# A helical minibinder for an anti-sigma factor antagonist

The target was an anti-sigma factor antagonist from the Bacteroidota/Chlorobiota group, and the sequence used may be one domain of the protein.

Target sequence: MQIQTSEHDGVAVLSLAGDAMGGPDGSVLHEELRTLRASGQKDIVVDLEGVERMNSSGLGMLIGALTIVRNAGGDLRLANVHERVTQLLTVTKLLGVFSIHDSVADAAAAFSA

Starting binder, 77 residues: SEEEEEEILREMSREFEEAAAKAKTPSEKARAYVRVFRKYYERESGDYGGDYYPEYADFFFSGLEKVLLDRFLRNQQ

This is the structural model for those sequences.
Amino acid sequence: MQIQTSEHDGVAVLSLAGDAMGGPDGSVLHEELRTLRASGQKDIVVDLEGVERMNSSGLGMLIGALTIVRNAGGDLRLANVHERVTQLLTVTKLLGVFSIHDSVADAAAAFSA
Amino acid sequence: SEEEEEEILREMSREFEEAAAKAKTPSEKARAYVRVFRKYYERESGDYGGDYYPEYADFFFSGLEKVLLDRFLRNQQ
């Protein structure tokens, strides 16, 4: 899994690509979030357009990311969640835990609302 | 395989629904959901052969329990 950092209207965007199956990917994501927090970025969008497959280990990675960001006083929102990942969130009863949006723009705008 | 992934999802769905049906308080529900999720998380993390870190897992499971409990308490009084 690959991670690219960008910005949309002052909101940090982490774009993930590839299968989200946990393991070392979790450490890389969480380290990137620590770097963004150190630079003052509190509002994070995770763009999942490039993630078509996820297992419970990968979902744990997202929960850890949410926890890191909320502990720092920010929030984390998901954008472009594919149906397969939505199914995992539904089955695990986590669909209502995440703020899910149809686009990065919509997710970023939600922080201003 | 895709068939194996679908069977895991069906198994998870059944276990989460059973946990929901048995839980009588928001705290019981949150702990039960964490217990079910942890089972699958540990099983699938073991497939990466040594990338499992207990302190990392404890960090996010306590965060998960807190988030679920907060959600369940807001929905009940």
């Amino acid at each position: 899994m690959q991670i690219q950092t960008s910005e949309h209207d002052g909101v940090a965007v982490l774009s993930l690509a590839g299968d989200a199956m946990g393991g070392p990917d979790g450490s890389v994501l969480h380290e990137e979030l620590r770097t963004l927090r150190a630079s003052g970025q509190k509002d994070i969008v995770v763009d999942l357009e490039g993630v078509e497959r996820m297992n419970s280990s990968g979902l744990g990675m997202l929960i850890g990311a949410l926890t890191i960001v909320r502990n720092a006083g920010g929030d984390l929102r998901l954008a472009n969640v594919h149906e397969r990942v939505t199914q995992l969130l539904t089955v695990t009863k986590l669909l209502g835990v995440f703020s899910i949006h149809d686009s990065v723009a919509d997710a970023a705008a939600a922080f201003s609302a | 395989s895709e068939e194996e992934e679908e069977e895991i999802l069906r198994e998870m769905s059944r276990e989460f629904e059973e946990a929901a049906a048995k839980a009588k308080t928001p705290s019981e529900k949150a702990r039960a959901y964490v217990r079910v999720f942890r089972k699958y998380y540990e099983r699938e993390s073991g497939d990466y052969g040594g990338d499992y870190y207990p302190e990392y897992a404890d960090f996010f499971f306590s965060g998960l329990e807190k988030v679920l409990l907060d959600r369940f308490l807001r929905n009940q009084q």

The target's site was mostly helical. It comprised a stretch from Ser56 to Arg70, another from Arg84 to Val97 that included the loop residue Lys93, and the further loop residues Met21, Arg53 and Asn55. The binder faced it with three helices.

All structures were computer models, and their effects on binding were predicted, not measured. A script chose the replacements, all of them in the binder, and each candidate was built from and compared with the incumbent, the best design up to that point.

## The acidic end of helix 1 and the face of helix 2

E2L/Y56M was predicted to be neutral. At the start of helix 1, binder Glu2 had formed a salt bridge with target Arg84, which leucine only brushed. In helix 3, tyrosine and methionine alike were marginal, grazing target His30 and, for methionine, Arg34. Backbone hydrogen bonds from binder Tyr40 and Tyr41 to target Ser56 also disappeared. The Glu2 bridge therefore seemed dispensable, perhaps because binder Glu5 also paired with Arg84. The starting design remained the incumbent.

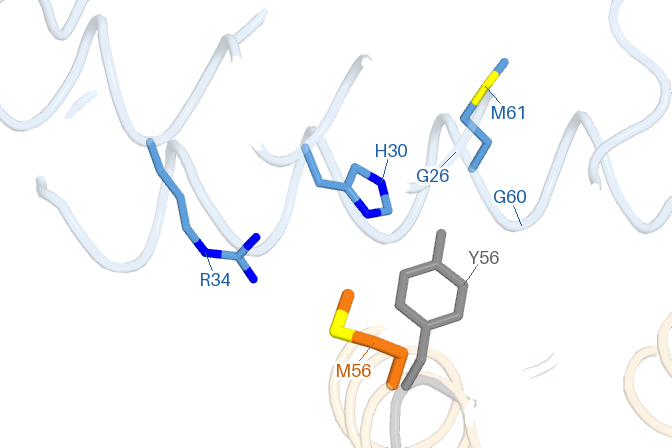
Y56M near target His30 and Arg34, with the old side chain in gray, the new one in orange and target residues in blue. These views use one predicted model apiece and draw its polar contacts as dashes; only those that persist from model to model count as bonds in the text.

E2D/F37R ranked far lower, and the binder could not be placed reliably. Phe37, in helix 2, had rested against target Ser56, Leu59, Gly60, Ile63 and Thr92. Arginine would bring a charge into that largely nonpolar patch, a likelier source of trouble than shortening the acid that paired with target Arg84.

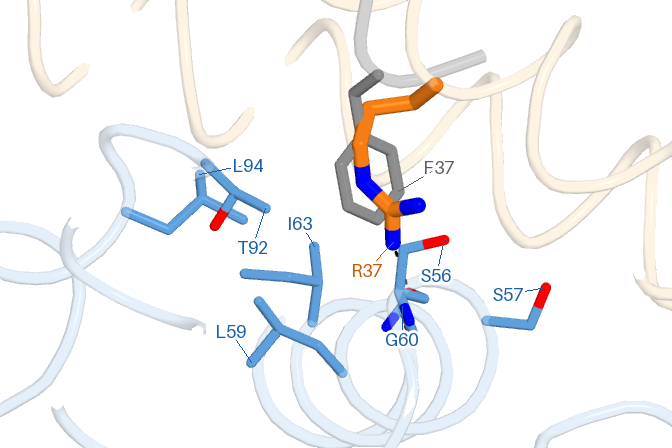
F37R with target Ser56, Leu59, Gly60, Ile63 and Thr92.

E5P/L64R was predicted to be strongly deleterious and also left the binding mode uncertain. Binder Glu5 had formed salt bridges with target Arg53 and Arg84, and proline would remove its charge and could distort helix 1. In helix 3, arginine replaced a leucine that had lain against hydrophobic target Ile63. Either change could have been responsible.

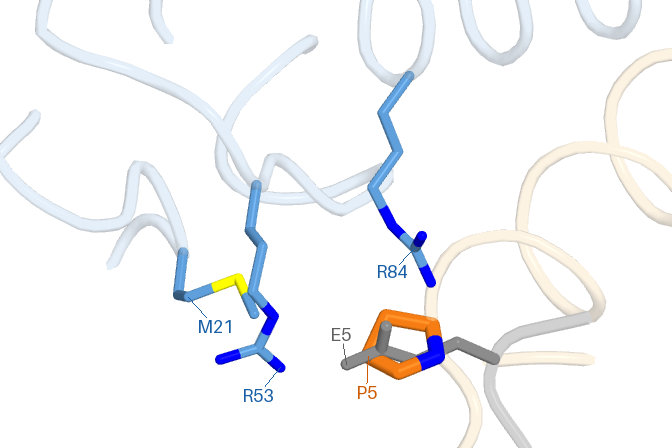
E5P laid onto the earlier design's pose, with target Met21, Arg53 and Arg84.

F37I/E44R ranked far below the incumbent, with no dependable model of the complex. Both replacements were in helix 2. Isoleucine kept position 37 hydrophobic, but is smaller than phenylalanine and branches close to the backbone. Binder Glu44 had touched target Asn55 and hydrogen-bonded to the side chain and backbone of Ser56. An acid suits the exposed amides at the start of a helix, where Ser56 sat, and arginine probably could not fill that role.

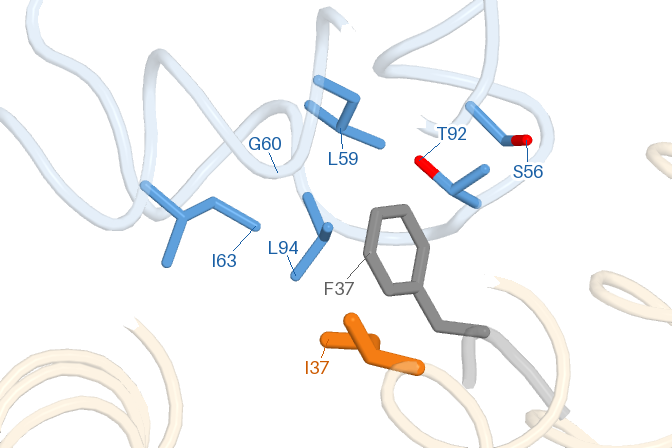
F37I among target Ser56, Leu59, Gly60, Ile63 and Thr92.

Y41L/L64V was predicted to bind worse. Tyr41, in helix 2, had covered target Ser57 and Gly60 and made a backbone hydrogen bond to Ser56, whereas leucine only skimmed the serines. Valine at 64 still reached target Ile63, though binder Phe37 no longer did, and binder Glu44 took over from Ser45 in bonding to target Ser57. A flat ring may cover the surface left open by a glycine better than leucine does.

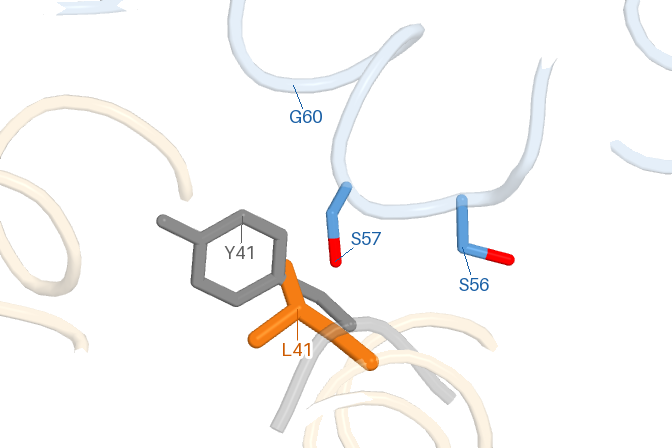
Y41L beside target Ser56, Ser57 and Gly60.

## Helix 3 and the target surface from Val91 to Val97

Y56E/L68Y was predicted to be beneficial and became the incumbent. Both positions lay in helix 3. Leu68 had made only glancing contact with target Lys93, Leu94 and Val97, but tyrosine settled against Lys93 and Leu94 and hydrogen-bonded to the backbone of Thr92. Glutamate at 56 gave up the faint His30 contact and found no steady partner. The gain came despite binder Arg71 losing its hydrogen bond to the Lys93 backbone, and binder Leu9 and Phe37 slipping off target Gln87 and Ile63, respectively. Tyrosine, with its nonpolar ring and polar tip, was the more plausible contributor, although it was not tested alone.

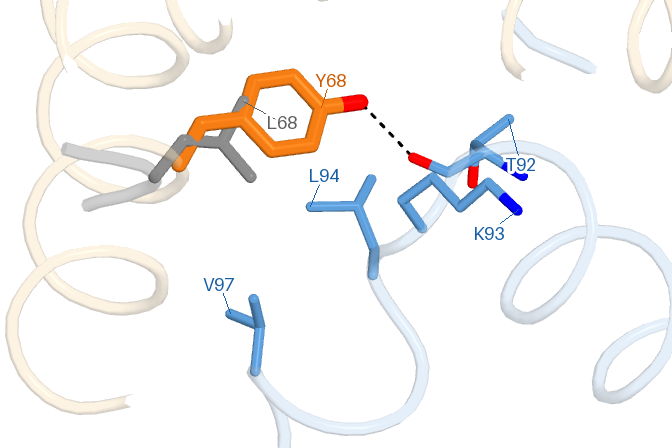
L68Y with target Thr92, Lys93, Leu94 and Val97.

With E44K/R71Y, the design ranked lower than the new incumbent. Lysine at 44 made no lasting contact, forfeiting the glutamate's hold on target Asn55 and Ser56, and the bond from binder Ser45 to target Ser57 went too. Late in helix 3, tyrosine at 71 touched target Val97 where arginine had touched Gly96. The lost helix 2 hydrogen bonds offered the simplest explanation, though the tyrosine may have shared the cost.

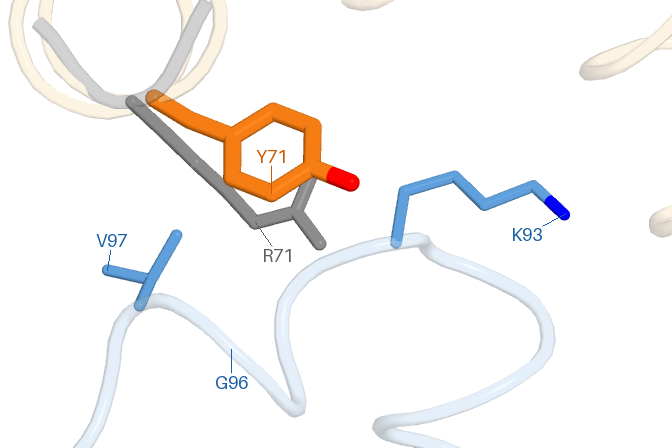
R71Y near target Lys93, Gly96 and Val97.

G63A/Y68L was predicted to be deleterious. Alanine gave binder position 63, in helix 3, a new contact with target Thr67. The restored leucine at 68 touched target Leu94 but lacked the Thr92 hydrogen bond and the Lys93 packing. This supported a useful role for Tyr68, with the caveat that the alanine changed alongside it.

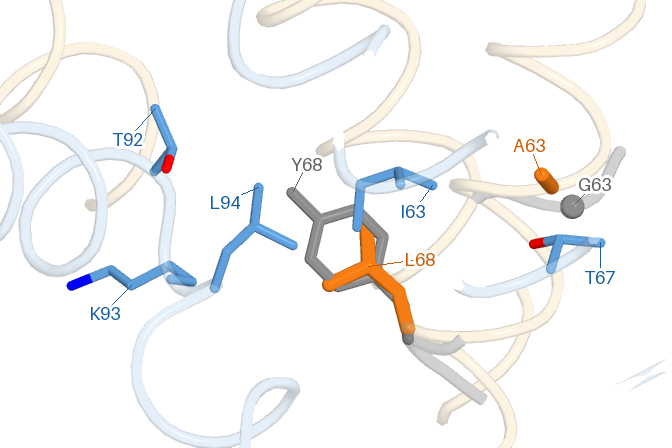
G63A and Y68L with target Ile63, Thr67, Thr92, Lys93 and Leu94.

L9I/V67Q ranked about level with the incumbent and was not carried forward. In helix 1, isoleucine kept the leucine's contact with target Leu88 and added Gln87 and Val91. In helix 3, glutamine kept the valine's contact with target Val97, reached Leu66 and hydrogen-bonded to Arg70. The added contacts did not explain the unchanged ranking.

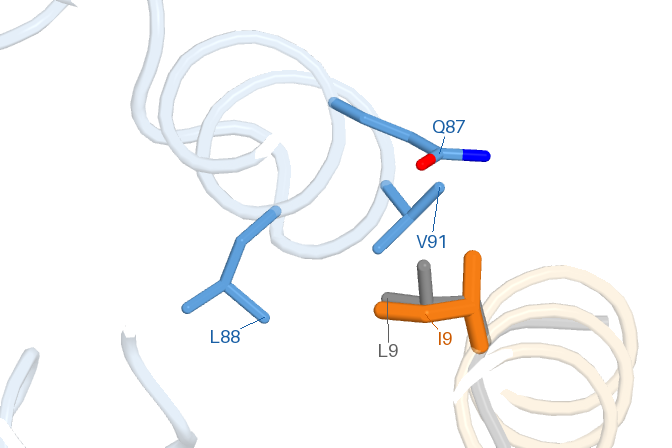
L9I beside target Gln87, Leu88 and Val91.

S13Y/R71Y was predicted to bind worse. Tyrosine at 13, in helix 1, met target Val91 just as serine had, so its bulk brought no new partner. Tyrosine at 71 left target Gly96 and merely grazed Lys93, while binder Phe16 and Tyr68 both lost their packing against that lysine. The added rings may have unsettled the fit around it.

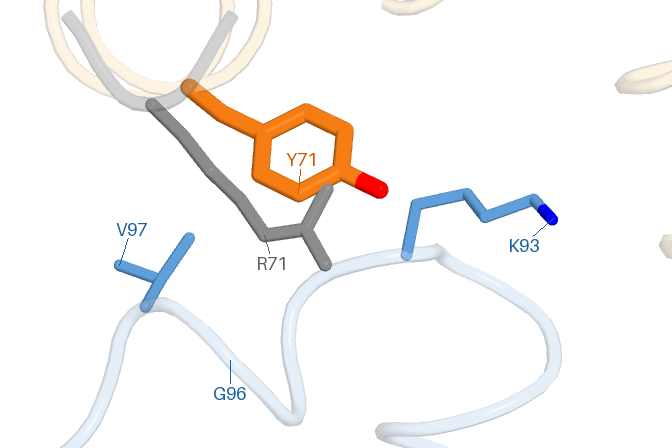
R71Y with target Lys93, Gly96 and Val97.

## Around target Gly60, Ile63 and Lys93

For F60N/G63Y, the predicted effect was neutral, and the incumbent stayed. Binder Phe60, in helix 3, had lain over target Gly60 and Ile63, and asparagine kept neither contact. Tyrosine at 63, where glycine had no steady partner, lightly touched target Ile63, Leu66, Thr67 and Arg70. The binder shifted, losing the Tyr40 and Tyr41 backbone bonds to target Ser56 while its Glu44 gained a bond to the Ser57 backbone. The new ring and position may have offset the loss of Phe60.

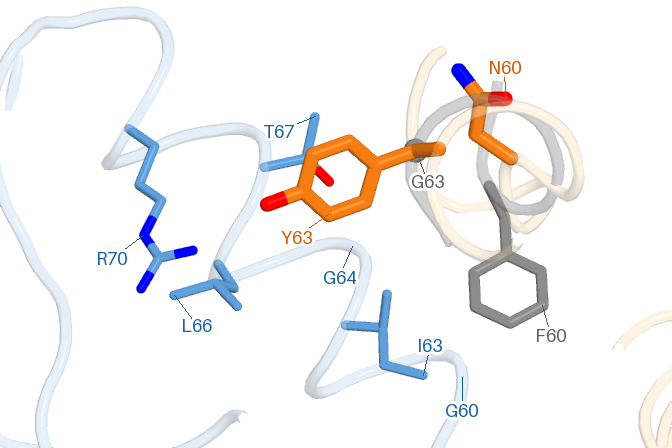
F60N and G63Y facing target Gly60, Ile63, Leu66, Thr67 and Arg70.

F16V/R71W ranked far lower. Phe16, in helix 1, had spanned target Thr92 and Lys93, and the shorter valine reached only Lys93. Tryptophan at 71 kept target Gly96 and added Val97. Reduced coverage at 16 or awkward bulk at 71 could have contributed, but the modest contact changes did not account for so large a drop.

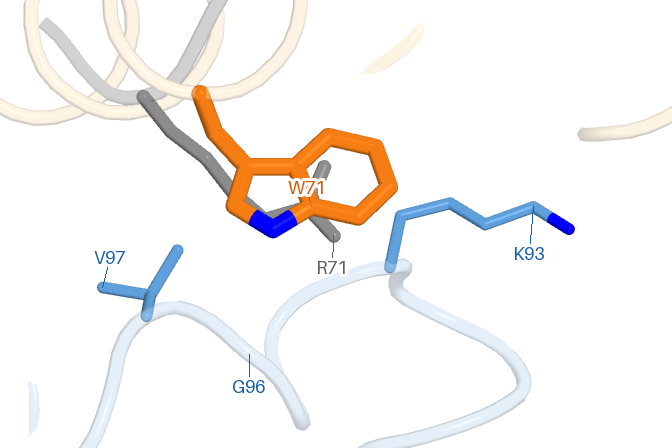
R71W beside target Lys93, Gly96 and Val97.

A strongly deleterious effect was predicted for Y33D/Y41Q, both in helix 2. Aspartate at 33 exchanged the tyrosine's packing against target Lys93 for a salt bridge, while binder Glu17 lost its own bridge to that lysine. Glutamine at 41 retained the backbone bond to target Ser56 and contact with Ser57 but, like leucine earlier, left Gly60 uncovered. Smaller polar side chains apparently could not stand in for this pair of rings.

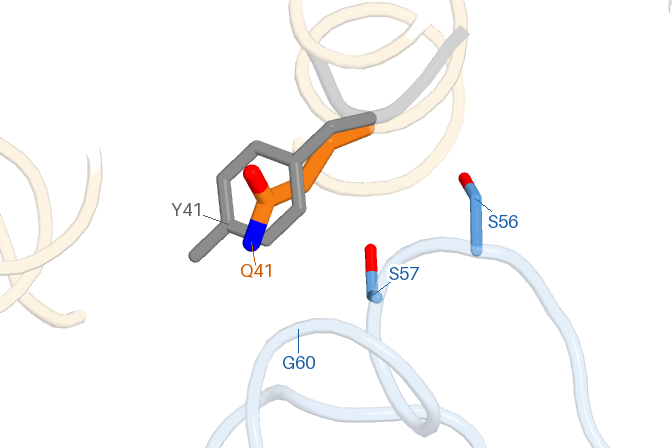
Y41Q with target Ser56, Ser57 and Gly60.

V67L/R71H ranked higher and became the incumbent, retaining Glu56 and Tyr68. In helix 3, leucine at 67 kept target Val97 and extended to Leu66, while histidine at 71 kept Gly96 and added Val97. Binder Phe37 also regained target Ile63. A longer nonpolar side chain and a compact ring plausibly fitted this hydrophobic edge well together. Glutamine at 67 and tryptophan at 71 had reached the same residues in candidates that did not improve, so reach alone was no explanation, and neither replacement could be credited separately.

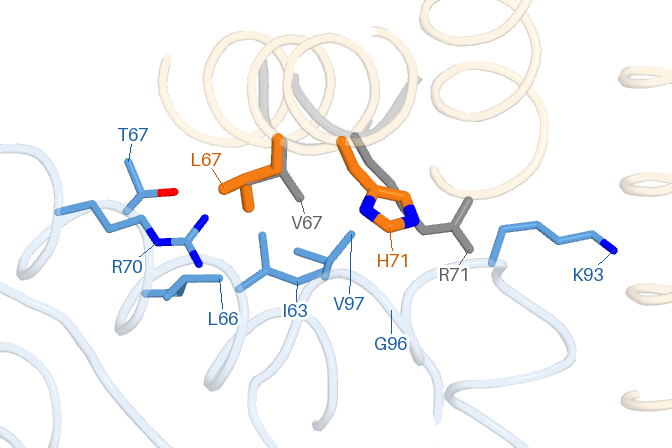
V67L and R71H near target Leu66, Arg70, Gly96 and Val97.

## The aromatic positions and the target helix beginning at Ser56

F16M/F60G was predicted to bind worse than this incumbent. Binder Phe16 now covered target Val91, Thr92 and Lys93, of which methionine kept only Thr92. Glycine at binder position 60 gave up target Gly60 and Ile63 and may also have loosened helix 3. The binder moved, and its Tyr40 and Tyr41 lost their backbone bonds to target Ser56. Unlike in F60N/G63Y, no new ring was available to compensate.

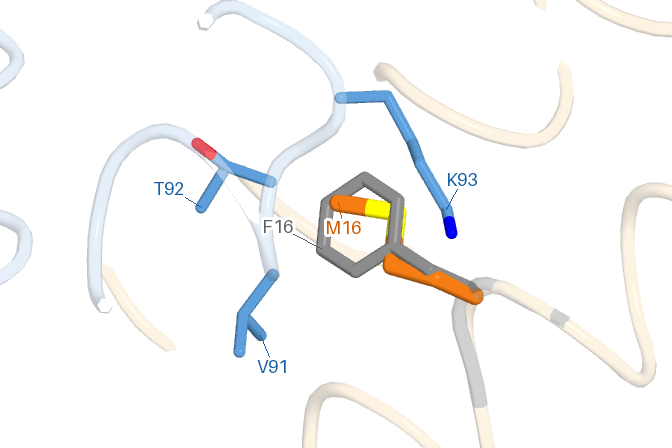
F16M with target Val91, Thr92 and Lys93.

M12H/F37N fell far in the ranking. Met12, in helix 1, had only skirted target Leu88, Val91 and Thr92, and histidine kept just a faint contact with Val91. Asparagine at 37 reduced the phenylalanine's packing against target Ser56, Leu59, Ile63 and Thr92 to light touches on Leu59 and Thr92. Binder Phe60 also came away from Ile63. A small polar group in this nonpolar patch was probably the larger problem.

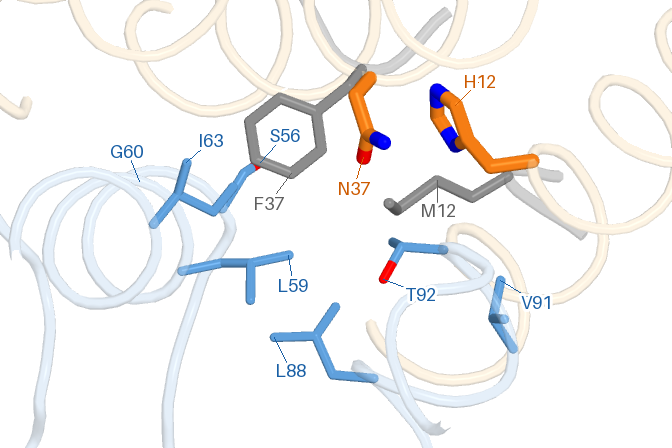
M12H and F37N with target Leu59, Ile63, Leu88, Val91 and Thr92.

F37L/E44K was predicted to be deleterious. Leucine at 37 held on to target Leu59 alone, suggesting that hydrophobicity could not replace the ring's breadth. Lysine at 44 hovered near target Asn55, Ser56 and Ser57 without the glutamate's hydrogen bonds, in line with the earlier basic replacements there.

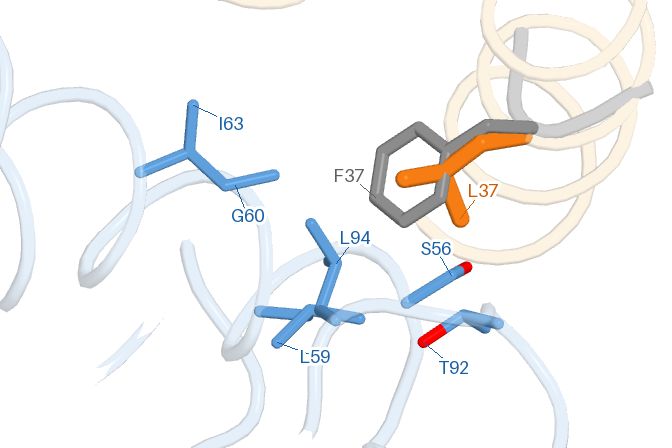
F37L among target Ser56, Leu59, Gly60, Ile63 and Thr92.

Y40K/Y48W, both in helix 2, ranked lower. Lysine at 40 lost the tyrosine's backbone hydrogen bond to target Ser56, and neighbouring binder Tyr41 lost its bond as well. Tryptophan at 48 gave up the tyrosine's slight contacts with target Met21 and Asn55. The Ser56 bonds had also vanished in neutral candidates, so their loss did not fully explain this result.

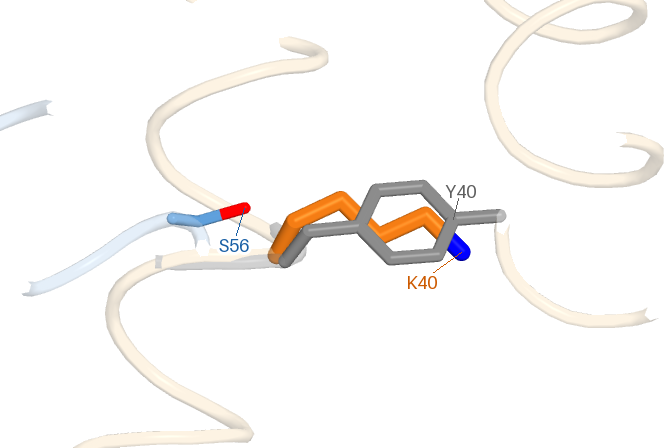
Y40K beside target Ser56.

## The resulting complex

The best design was the V67L/R71H candidate, carrying Y56E/V67L/L68Y/R71H relative to the start, all in helix 3. It ranked far higher than the starting design, and its interface was predicted with confidence.

Final sequence: SEEEEEEILREMSREFEEAAAKAKTPSEKARAYVRVFRKYYERESGDYGGDYYPEEADFFFSGLEKLYLDHFLRNQQ

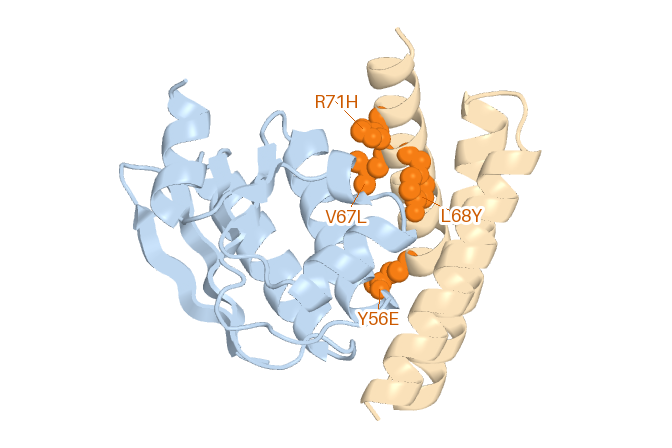
The whole final complex, with the target in pale blue, the binder in pale orange and side chains that differ from the start as orange spheres.

## What the predictions favored at this site

Because replacements came in pairs, preferences at single positions remained inferences. The most consistent were in binder helix 2: phenylalanine at 37 against target Leu59, Ile63 and Thr92, tyrosine at 41 over Ser57 and Gly60, and glutamate at 44 bonding to Ser56. Every candidate that replaced one of these ranked lower.

Around target Val91 to Leu94, the predictions favored binder rings: Phe16, Tyr33 and Tyr68, the last also bonding to the Thr92 backbone. Leu67 with His71 suited the adjoining Leu66, Gly96 and Val97. Binder Leu64 and Phe60 covered target Ile63, although Phe60 could be given up when tyrosine was added at 63. At the rim, binder Glu5 paired with target Arg53 and Arg84, and Glu17 with Lys93, while positions 2, 9 and 56 appeared tolerant.

The predictions argued against smaller or charged side chains in place of Phe16, Tyr33, Phe37, Tyr40 and Tyr41, and against a positive charge at 44. Tyrosine or tryptophan at 71, and proline at 5 together with arginine at 64, appeared only in lower-ranked candidates.